A leucine on a helix near the C-terminus, with a glutamate as its neighbour, marks our site on the target, a DUF2236 domain-containing protein from Trebonia.

The target sequence: MTAGVFPGTGLFQRAAAAFADCIPVDPADDGLFGPGSVTWRVHADLSAPVSGLRSLLLQALHPLAMAGVDQHSHWREDPAARFASTSAYVLTTTYGDKAAARAAAARVRQIHEHVRGTDPVTGKHYEASDPALLIWVHAALVDSALAAADRYGTGLSDADKDRYVAEMTAVAEIIGVPAASFADGGAPANVAELDAYFAAVRPDLATSRSTEDTATYLLGMPDVEPELAEVWQVLAAAAVTSLPDWARAMYQFGEGGPAPDSVPPGRDEVRQVLGILDAVYLGEPGVLEARQRLTLRIRRAEQARAEETSAGQAPAEQTR

The starting design, a 63-residue minibinder: MTVIEKAREVAKKEAKEWLEILNSLDDSEESKKKKEQAEFFLNVFALQVYGKPPESFENILNL

This is the structural model for those sequences.
């Protein structure tokens, strides 16, 4: 099946096309992070689809961010395209070389220059280039990756969680968050600062009709291939379950979905569904070749570290 | 049929296609890359769907 080029192409086919296109064939360098990074490990985790859903649900709770999306995009006409472009951005900034990552961020910054207006919910002026909004979107993504990996993935040590948050500041900087923000400007560089950030931003969050429409789309996902619709419902339930309590309360969700009496899906059920979905995804055009290229780069990096250790390289150099 | 069983059937459809490809390939150098792809897929399939690496590919759809 030809990936992702025609109207009506299913969501997973579009995601597969994005993955195949964004994983470099012949990169000039190892990009912002490299194959030995915690970021590559987290973004390649089986929990990533849950992380993506959770992130978009959180992002929709900021009224100024939603006003930008609602007033300056045609997302209601092709919501799957918005999902796919977000996925492509994350994939390119993760796995692309430095030039590709910076170019992707530059294109987003150029779009942001034209995304401004007045939010009808709060009456406040917004600009998508505002560091406060950039930090919000960034924090939602980072927190969601950690939460999904912890609940449904392989998990991370506390040190690796802090490393992930610190590594991801590179992506925030290329999209326009000033470096000074990570010292004392409210941008998180570790888990404790991420938790404090969410506590501090909480009073600025609100739902709107656009928030509700976004959640209805994400949880129902009419663009999912019919044979995977029930798989998607398990992932949607997992995403809702992984939300902070306050976010579920804002949405008036139950613990496992929109219904007040919904219950969390079983962790083992979610993990089995994610594994099976990975196998289905791997079968899509171009994904297998891209996965093999990434696997080779990771193995080469692991071998290089092992050779440094065997040659008497100090183990302390690996803890940095 | 449970959600997991339905999901497995979707994944088995993909695995069947790759198994047919693998079984159609000879030992020529031209086939080597495609064989490696098919074997890579089938090993991931077995691990993700059944929780263990396959002993062989012949019965992979019947586990």
């Amino acid at each position: 099946m030809t990936a992702g080029v025609f109207p009506g192409t299913g969501l997973f086919q579009r995601a597969a096309a994005a993955f195949a296109d964004c994983i470099p064939v012949d990169p000039a360098d190892d990009g912002l992070f490299g194959p030995g990074s915690v970021t590559w490990r987290v973004h390649a985790d089986l929990s990533a689809p849950v992380s993506g859903l959770r992130s978009l649900l959180l992002q929709a709770l900021h009224p100024l961010a939603m006003a930008g999306v609602d007033q300056h995009s045609h997302w209601r006409e092709d919501p799957a395209a918005r999902f796919a472009s977000t996925s492509a951005y994350v994939l390119t900034t993760t796995y692309g070389d430095k030039a590709a990552a910076r170019a992707a961020a530059a294109r987003v910054r150029q779009i942001h220059e034209h995304v401004r207006g007045t939010d009808p919910v709060t009456g406040k002026h917004y600009e998508a280039s505002d560091p406060a909004l950039l930090i919000w979107v960034h924090a939602a993504l980072v927190d969601s990756a950690l939460a999904a990996a912890d609940r449904y993935g392989t998990g991370l040590s506390d040190a690796d969680k802090d490393r992930y948050v610190a590594e991801m500041t590179a992506v925030a900087e290329i999209i326009g968050v000033p470096a000074a923000s990570f010292a004392d400007g409210g941008a998180p560089a570790n888990v404790a600062e991420l938790d404090a950030y969410f506590a501090a931003v909480r009073p600025d969050l609100a739902t709107s009709r656009s928030t509700e429409d976004t959640a209805t789309y994400l949880l129902g996902m009419p663009d999912v291939e019919p044979e995977l619709a029930e798989v998607w419902q398990v992932l949607a339930a997992a995403a809702v379950t992984s939300l902070p309590d306050w976010a579920r309360a804002m949405y008036q969700f139950g613990e496992g979905g929109p219904a007040p009496d919904s219950v969390p899906p079983g962790r083992d059920e979610v993990r089995q569904v994610l594994g099976i979905l990975d196998a289905v995804y791997l079968g899509e055009p171009g994904v297998l070749e891209a996965r093999q290229r990434l696997t080779l780069r990771i193995r080469r990096a692991e071998q290089a570290r092992a050779e440094e250790t065997s040659a008497g390289q100090a183990p302390a150099e690996q803890t940095r | 049929m449970t959600v997991i069983e339905k999901a497995r059937e979707v994944a088995k459809k993909e695995a069947k296609e790759w198994l047919e490809i693998l079984n159609s390939l000879d030992d020529s150098e031209e086939s080597k890359k495609k064989k490696e792809q098919a074997e890579f897929f089938l090993n991931v399939f077995a691990l993700q769907v059944y929780g263990k690496p396959p002993e062989s590919f012949e019965n992979i759809l019947n586990l």

That leucine is L288, and the binder approaches it and the surrounding surface with two helices. Residues numbered above 200 are the target's, and the rest are the binder's unless stated otherwise. Every structure and outcome here is computed, and none is confirmed by experiment. Each mutant is made from the best design so far, called the template.

We begin with A11D+F40L. On helix 1, A11 just grazes I276, A279 and V280, while on helix 2, F40 rests against L288, R291 and Q292. Modelled with the target, this mutant is seemingly a far weaker binder, and it is discarded. No reliable binding arrangement emerges, so contacts cannot explain the loss. Burying a charge or shrinking the aromatic side chain could each contribute.

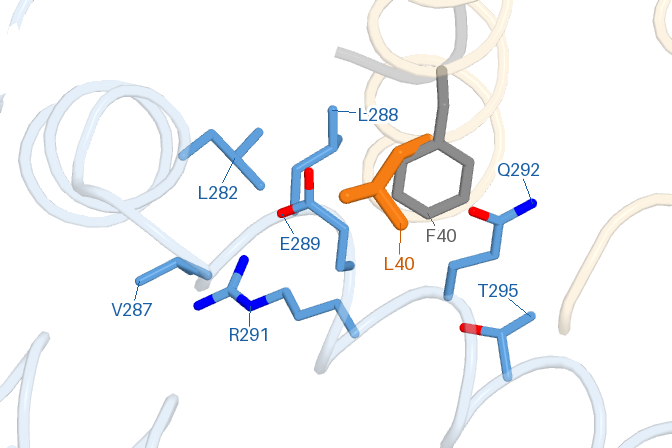
F40L near L288, R291 and Q292, with the old side chain gray, the new one orange and target residues blue. The close-ups each come from a single predicted structure, whose polar contacts are dashed; the text counts only contacts that most of the models share.

F40W+V44Q enlarges that same ring and replaces V44, which touches L282. The prediction flags it as probably indistinguishable from the template, which stays. W40 additionally reaches L282, and Q44 retains its contact there. Both positions seem to have spare room.

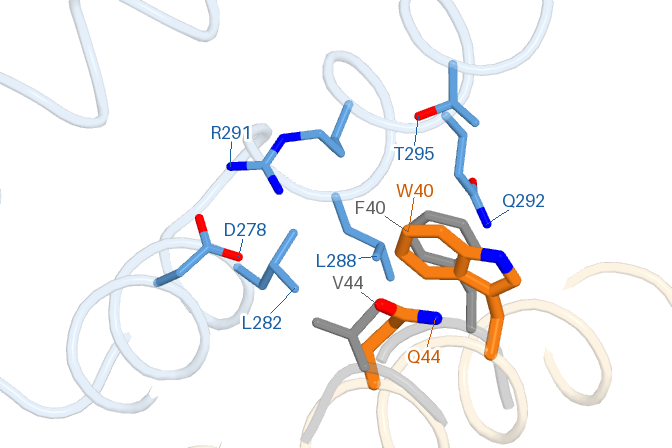
F40W+V44Q beside L282, L288, R291 and Q292.

K6L+V10F alters helix 1, where K6 forms a salt bridge with E230 and V10 meets E227, L228 and V280. With these replacements, the modelled binder appears to underperform the template, so neither is kept. L6 loses the bridge, and F10 leaves L228 and reaches the target's V5 and F6. Lost charge or added bulk could be responsible.

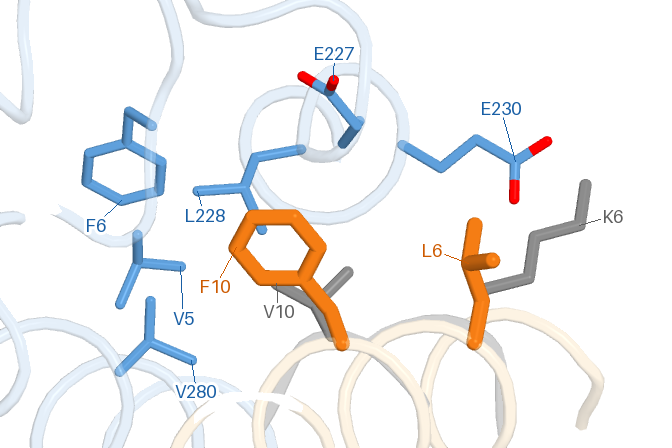
K6L+V10F with the target's V5, F6, E227, E230 and V280.

In R8K+Q48N, the outgoing R8 lies against I276, while Q48, on helix 2, touches the target's L46 and G275 and hydrogen-bonds to D278. The pair is predicted to enhance affinity, and the mutant becomes the template. K8 still meets I276. N48 keeps the D278 bond and adds another to the backbone of G275. The shorter amide plausibly fits better beside glycine's exposed backbone, although neither replacement is tested alone here.

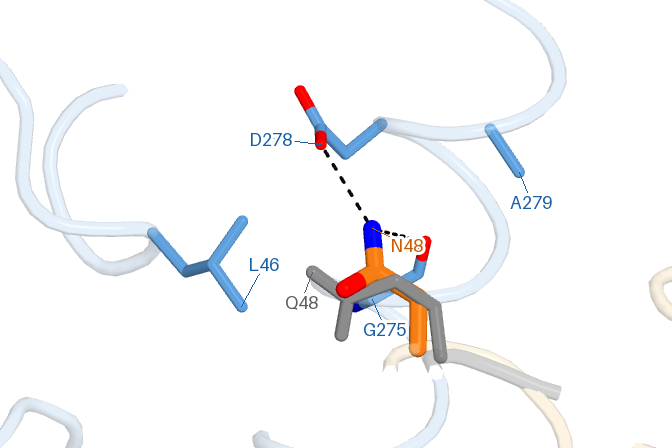
Q48N among the target's L46, G275, D278 and A279.

Next comes E14D+F40L. E14, on helix 1, touches G283, and F40 now spans L288, R291, Q292 and T295. In the modelled complex this mutant seems a weaker binder, and it is dropped. D14 stays on G283, but L40 loses R291 and T295. Leucine may be too small to cover this surface, though D14 could share the blame.

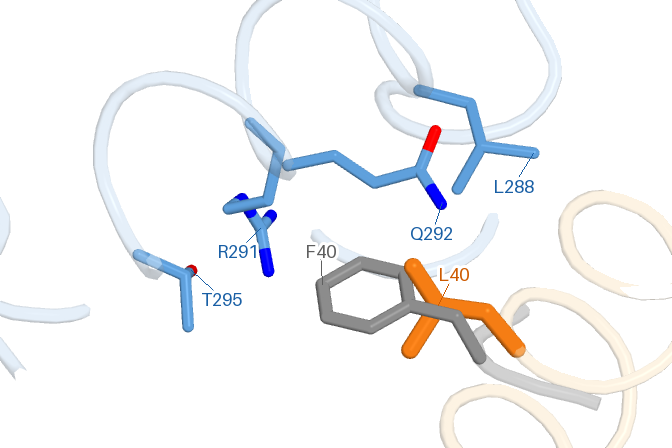
F40L opposite L288, R291, Q292 and T295.

K8V+V10E changes the residues touching I276 and V280, respectively. The computation marks it as probably far looser than the template, which stands. V8 still meets I276, whereas E10 abandons V280 for the target's V5 and F6. A carboxylate probably suits this greasy, acid-bordered patch poorly, and removing lysine may add to the charge mismatch.

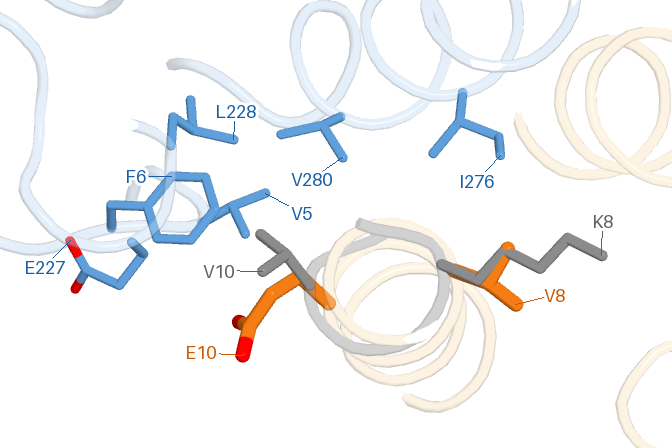
K8V+V10E with the target's V5, F6, I276 and V280.

F41Y adds a hydroxyl to a helix 2 ring that lies against L282 and L288. With it in place, the binder is expected to outbind the template, and Y41 is carried forward. It retains both leucines and hydrogen-bonds to the backbone of A279, while Q37 gains a bond to Q292. Tyrosine apparently adds a polar anchor without sacrificing hydrophobic contact.

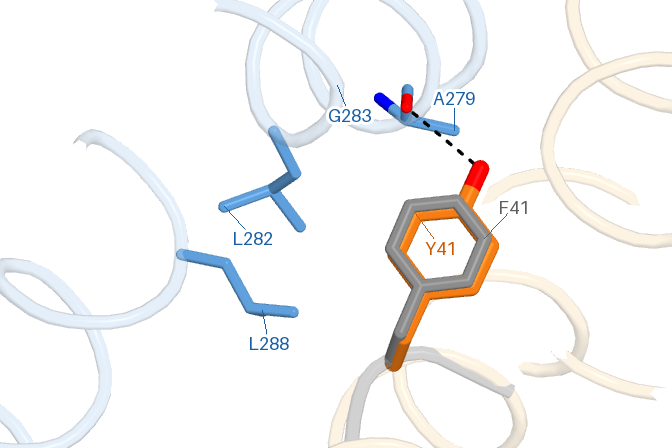
F41Y beside A279, L282, G283 and L288.

Consider E14K+Q37R. E14 touches G283, and Q37, on helix 2, meets L288 and hydrogen-bonds to E289 and Q292. Compared with the template, this mutant is predicted to raise affinity, and both replacements are kept. K14 forms a salt bridge with E284, as does R37 with E289, and W18 gains a bond to the backbone of G283. Complementing the target's negative charge is the likely reason.

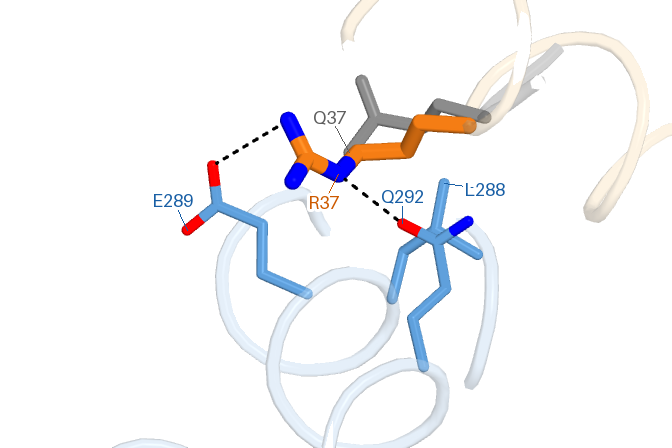
Q37R next to L288, E289 and Q292.

A11E replaces the alanine that lightly brushes I276, A279 and V280. The modelled mutant is seemingly a far weaker binder, so alanine stays. As with the mutant containing A11D, the binder cannot be placed reliably. This close, nonpolar approach probably has no room for a larger, charged group.

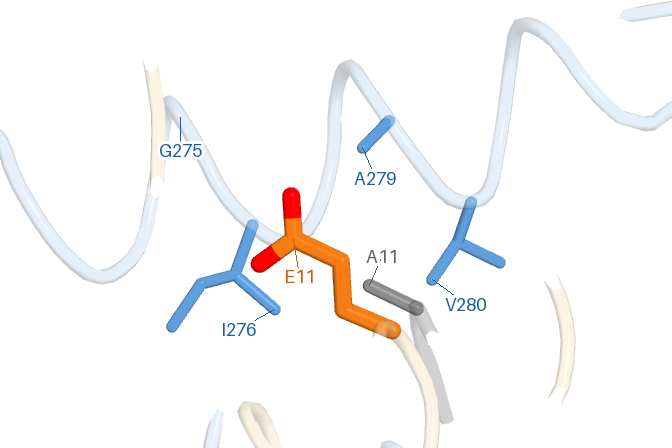
A11E facing G275, I276, A279 and V280.

V3K+K6R alters the start of helix 1, where V3 touches E230 and V231, and K6 pairs with E230. The prediction flags it as probably tighter than the template, which it succeeds. K3 preserves the valine's contacts and adds a salt bridge to E269, while R6 holds the E230 bridge and reaches E227. Long, basic side chains seem to suit this acidic edge.

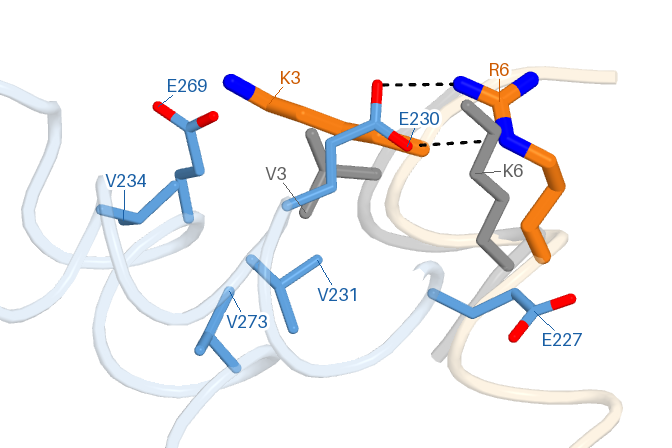
V3K+K6R among E227, E230, V231 and E269.

K3L+K14E replaces the lysines paired with E269 and E284. With these changes, the modelled binder appears to fall far short of the template, and the lysines stay. L3 still touches E230 and V231, and E14 meets G283, but both salt bridges vanish. Their loss, perhaps with repulsion between E14 and E284, is the likely cause.

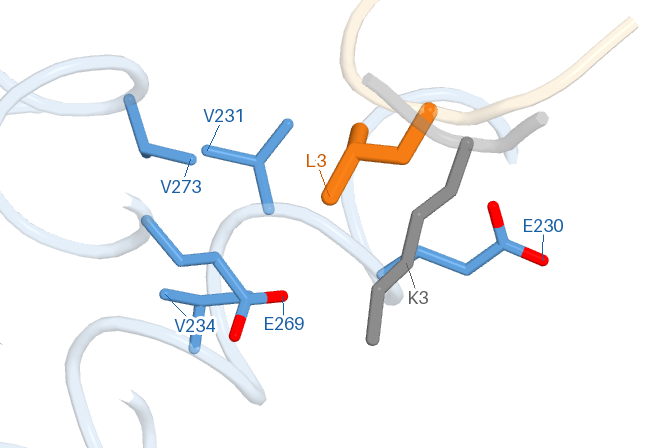
K3L near E230, V231 and E269.

K8R restores arginine where lysine leans on I276. It is predicted to preserve affinity, and the template is unchanged. R8 trades I276 for a hydrogen bond to Q272. This even exchange suggests that Q48N drives the earlier gain from R8K+Q48N.

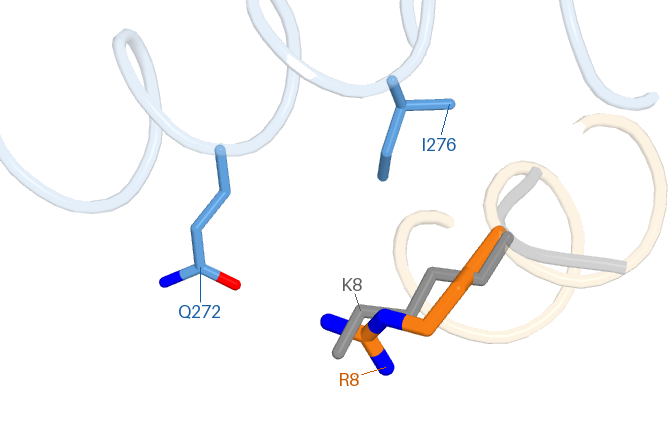
K8R beside Q272 and I276.

In V10E+W18Y, the valine touches E227, L228 and V280, while the helix 1 tryptophan covers P285 and L288 and bonds to the G283 backbone. Modelled with the target, this mutant looks a weaker binder and is set aside. E10 again shifts to the target's V5 and F6, and the salt bridges of K3 and R6 disappear. Y18 keeps the backbone bond but loses P285. Glutamate at position 10 is again suspect, though not isolated.

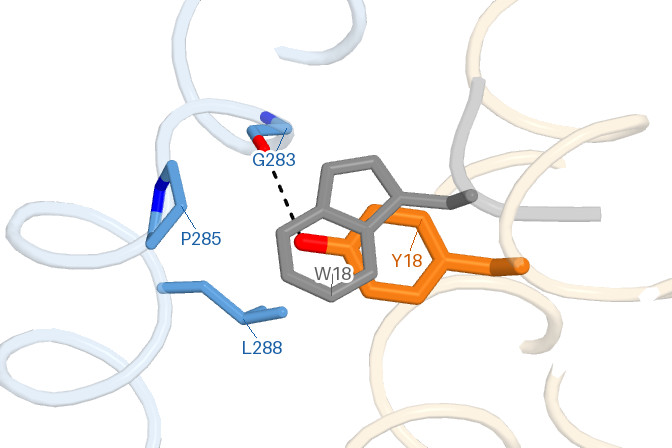
W18Y against G283, P285 and L288.

F40Y modifies the ring covering L288, R291, Q292 and T295. The computation marks it as probably indistinguishable from the template, so F40 remains. Y40 keeps those contacts and hydrogen-bonds to T295, which may only repay the cost of taking the hydroxyl out of water.

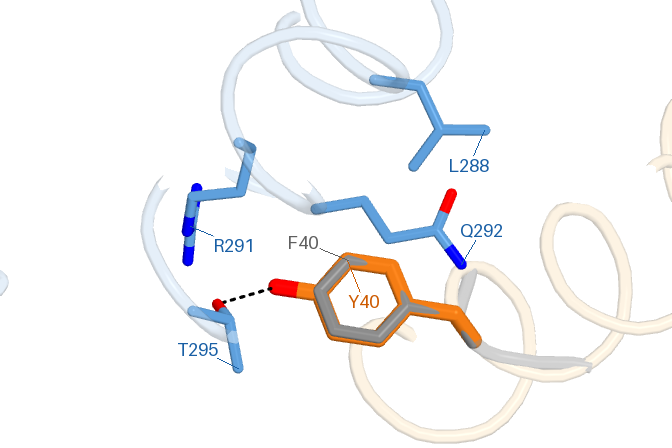
F40Y alongside L288, R291, Q292 and T295.

The best design overall carries V3K+K6R+R8K+E14K+Q37R+F41Y+Q48N and is predicted to bind far better than the start, with a confidently modelled interface.

Its sequence: MTKIERAKEVAKKKAKEWLEILNSLDDSEESKKKKERAEFYLNVFALNVYGKPPESFENILNL

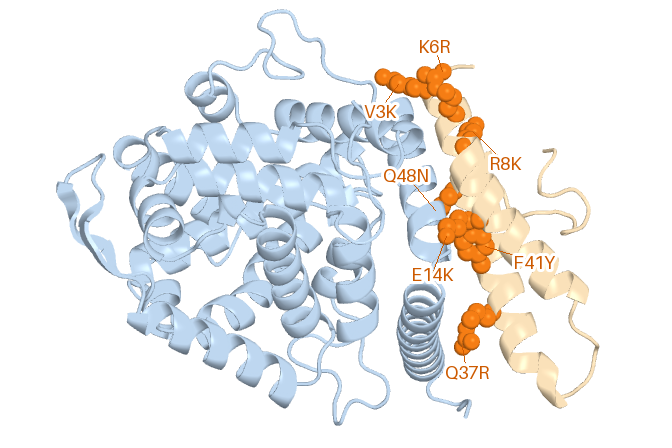
The final complex, with the target pale blue, the binder pale orange and side chains that differ from the start as orange spheres.

For this target, the predictions favor a hydrophobic centre bordered by positive charge. Aromatic residues at binder positions 18, 40 and 41 surround L288, while compact, nonpolar A7, V10 and A11 face the surface around I276 and V280. W18, Y41 and N48 supply hydrogen bonds to the target's backbone. Lysine or arginine at positions 3, 6, 14 and 37 pairs with E269, E230, E284 and E289, respectively. Position 8 accepts either basic residue, and position 40 accepts phenylalanine, tyrosine or tryptophan. The clearest thing to avoid is an acid at position 11. Paired replacements also argue against glutamate or phenylalanine at 10, leucine at 40, and removing the positive charges at 3, 6 and 14.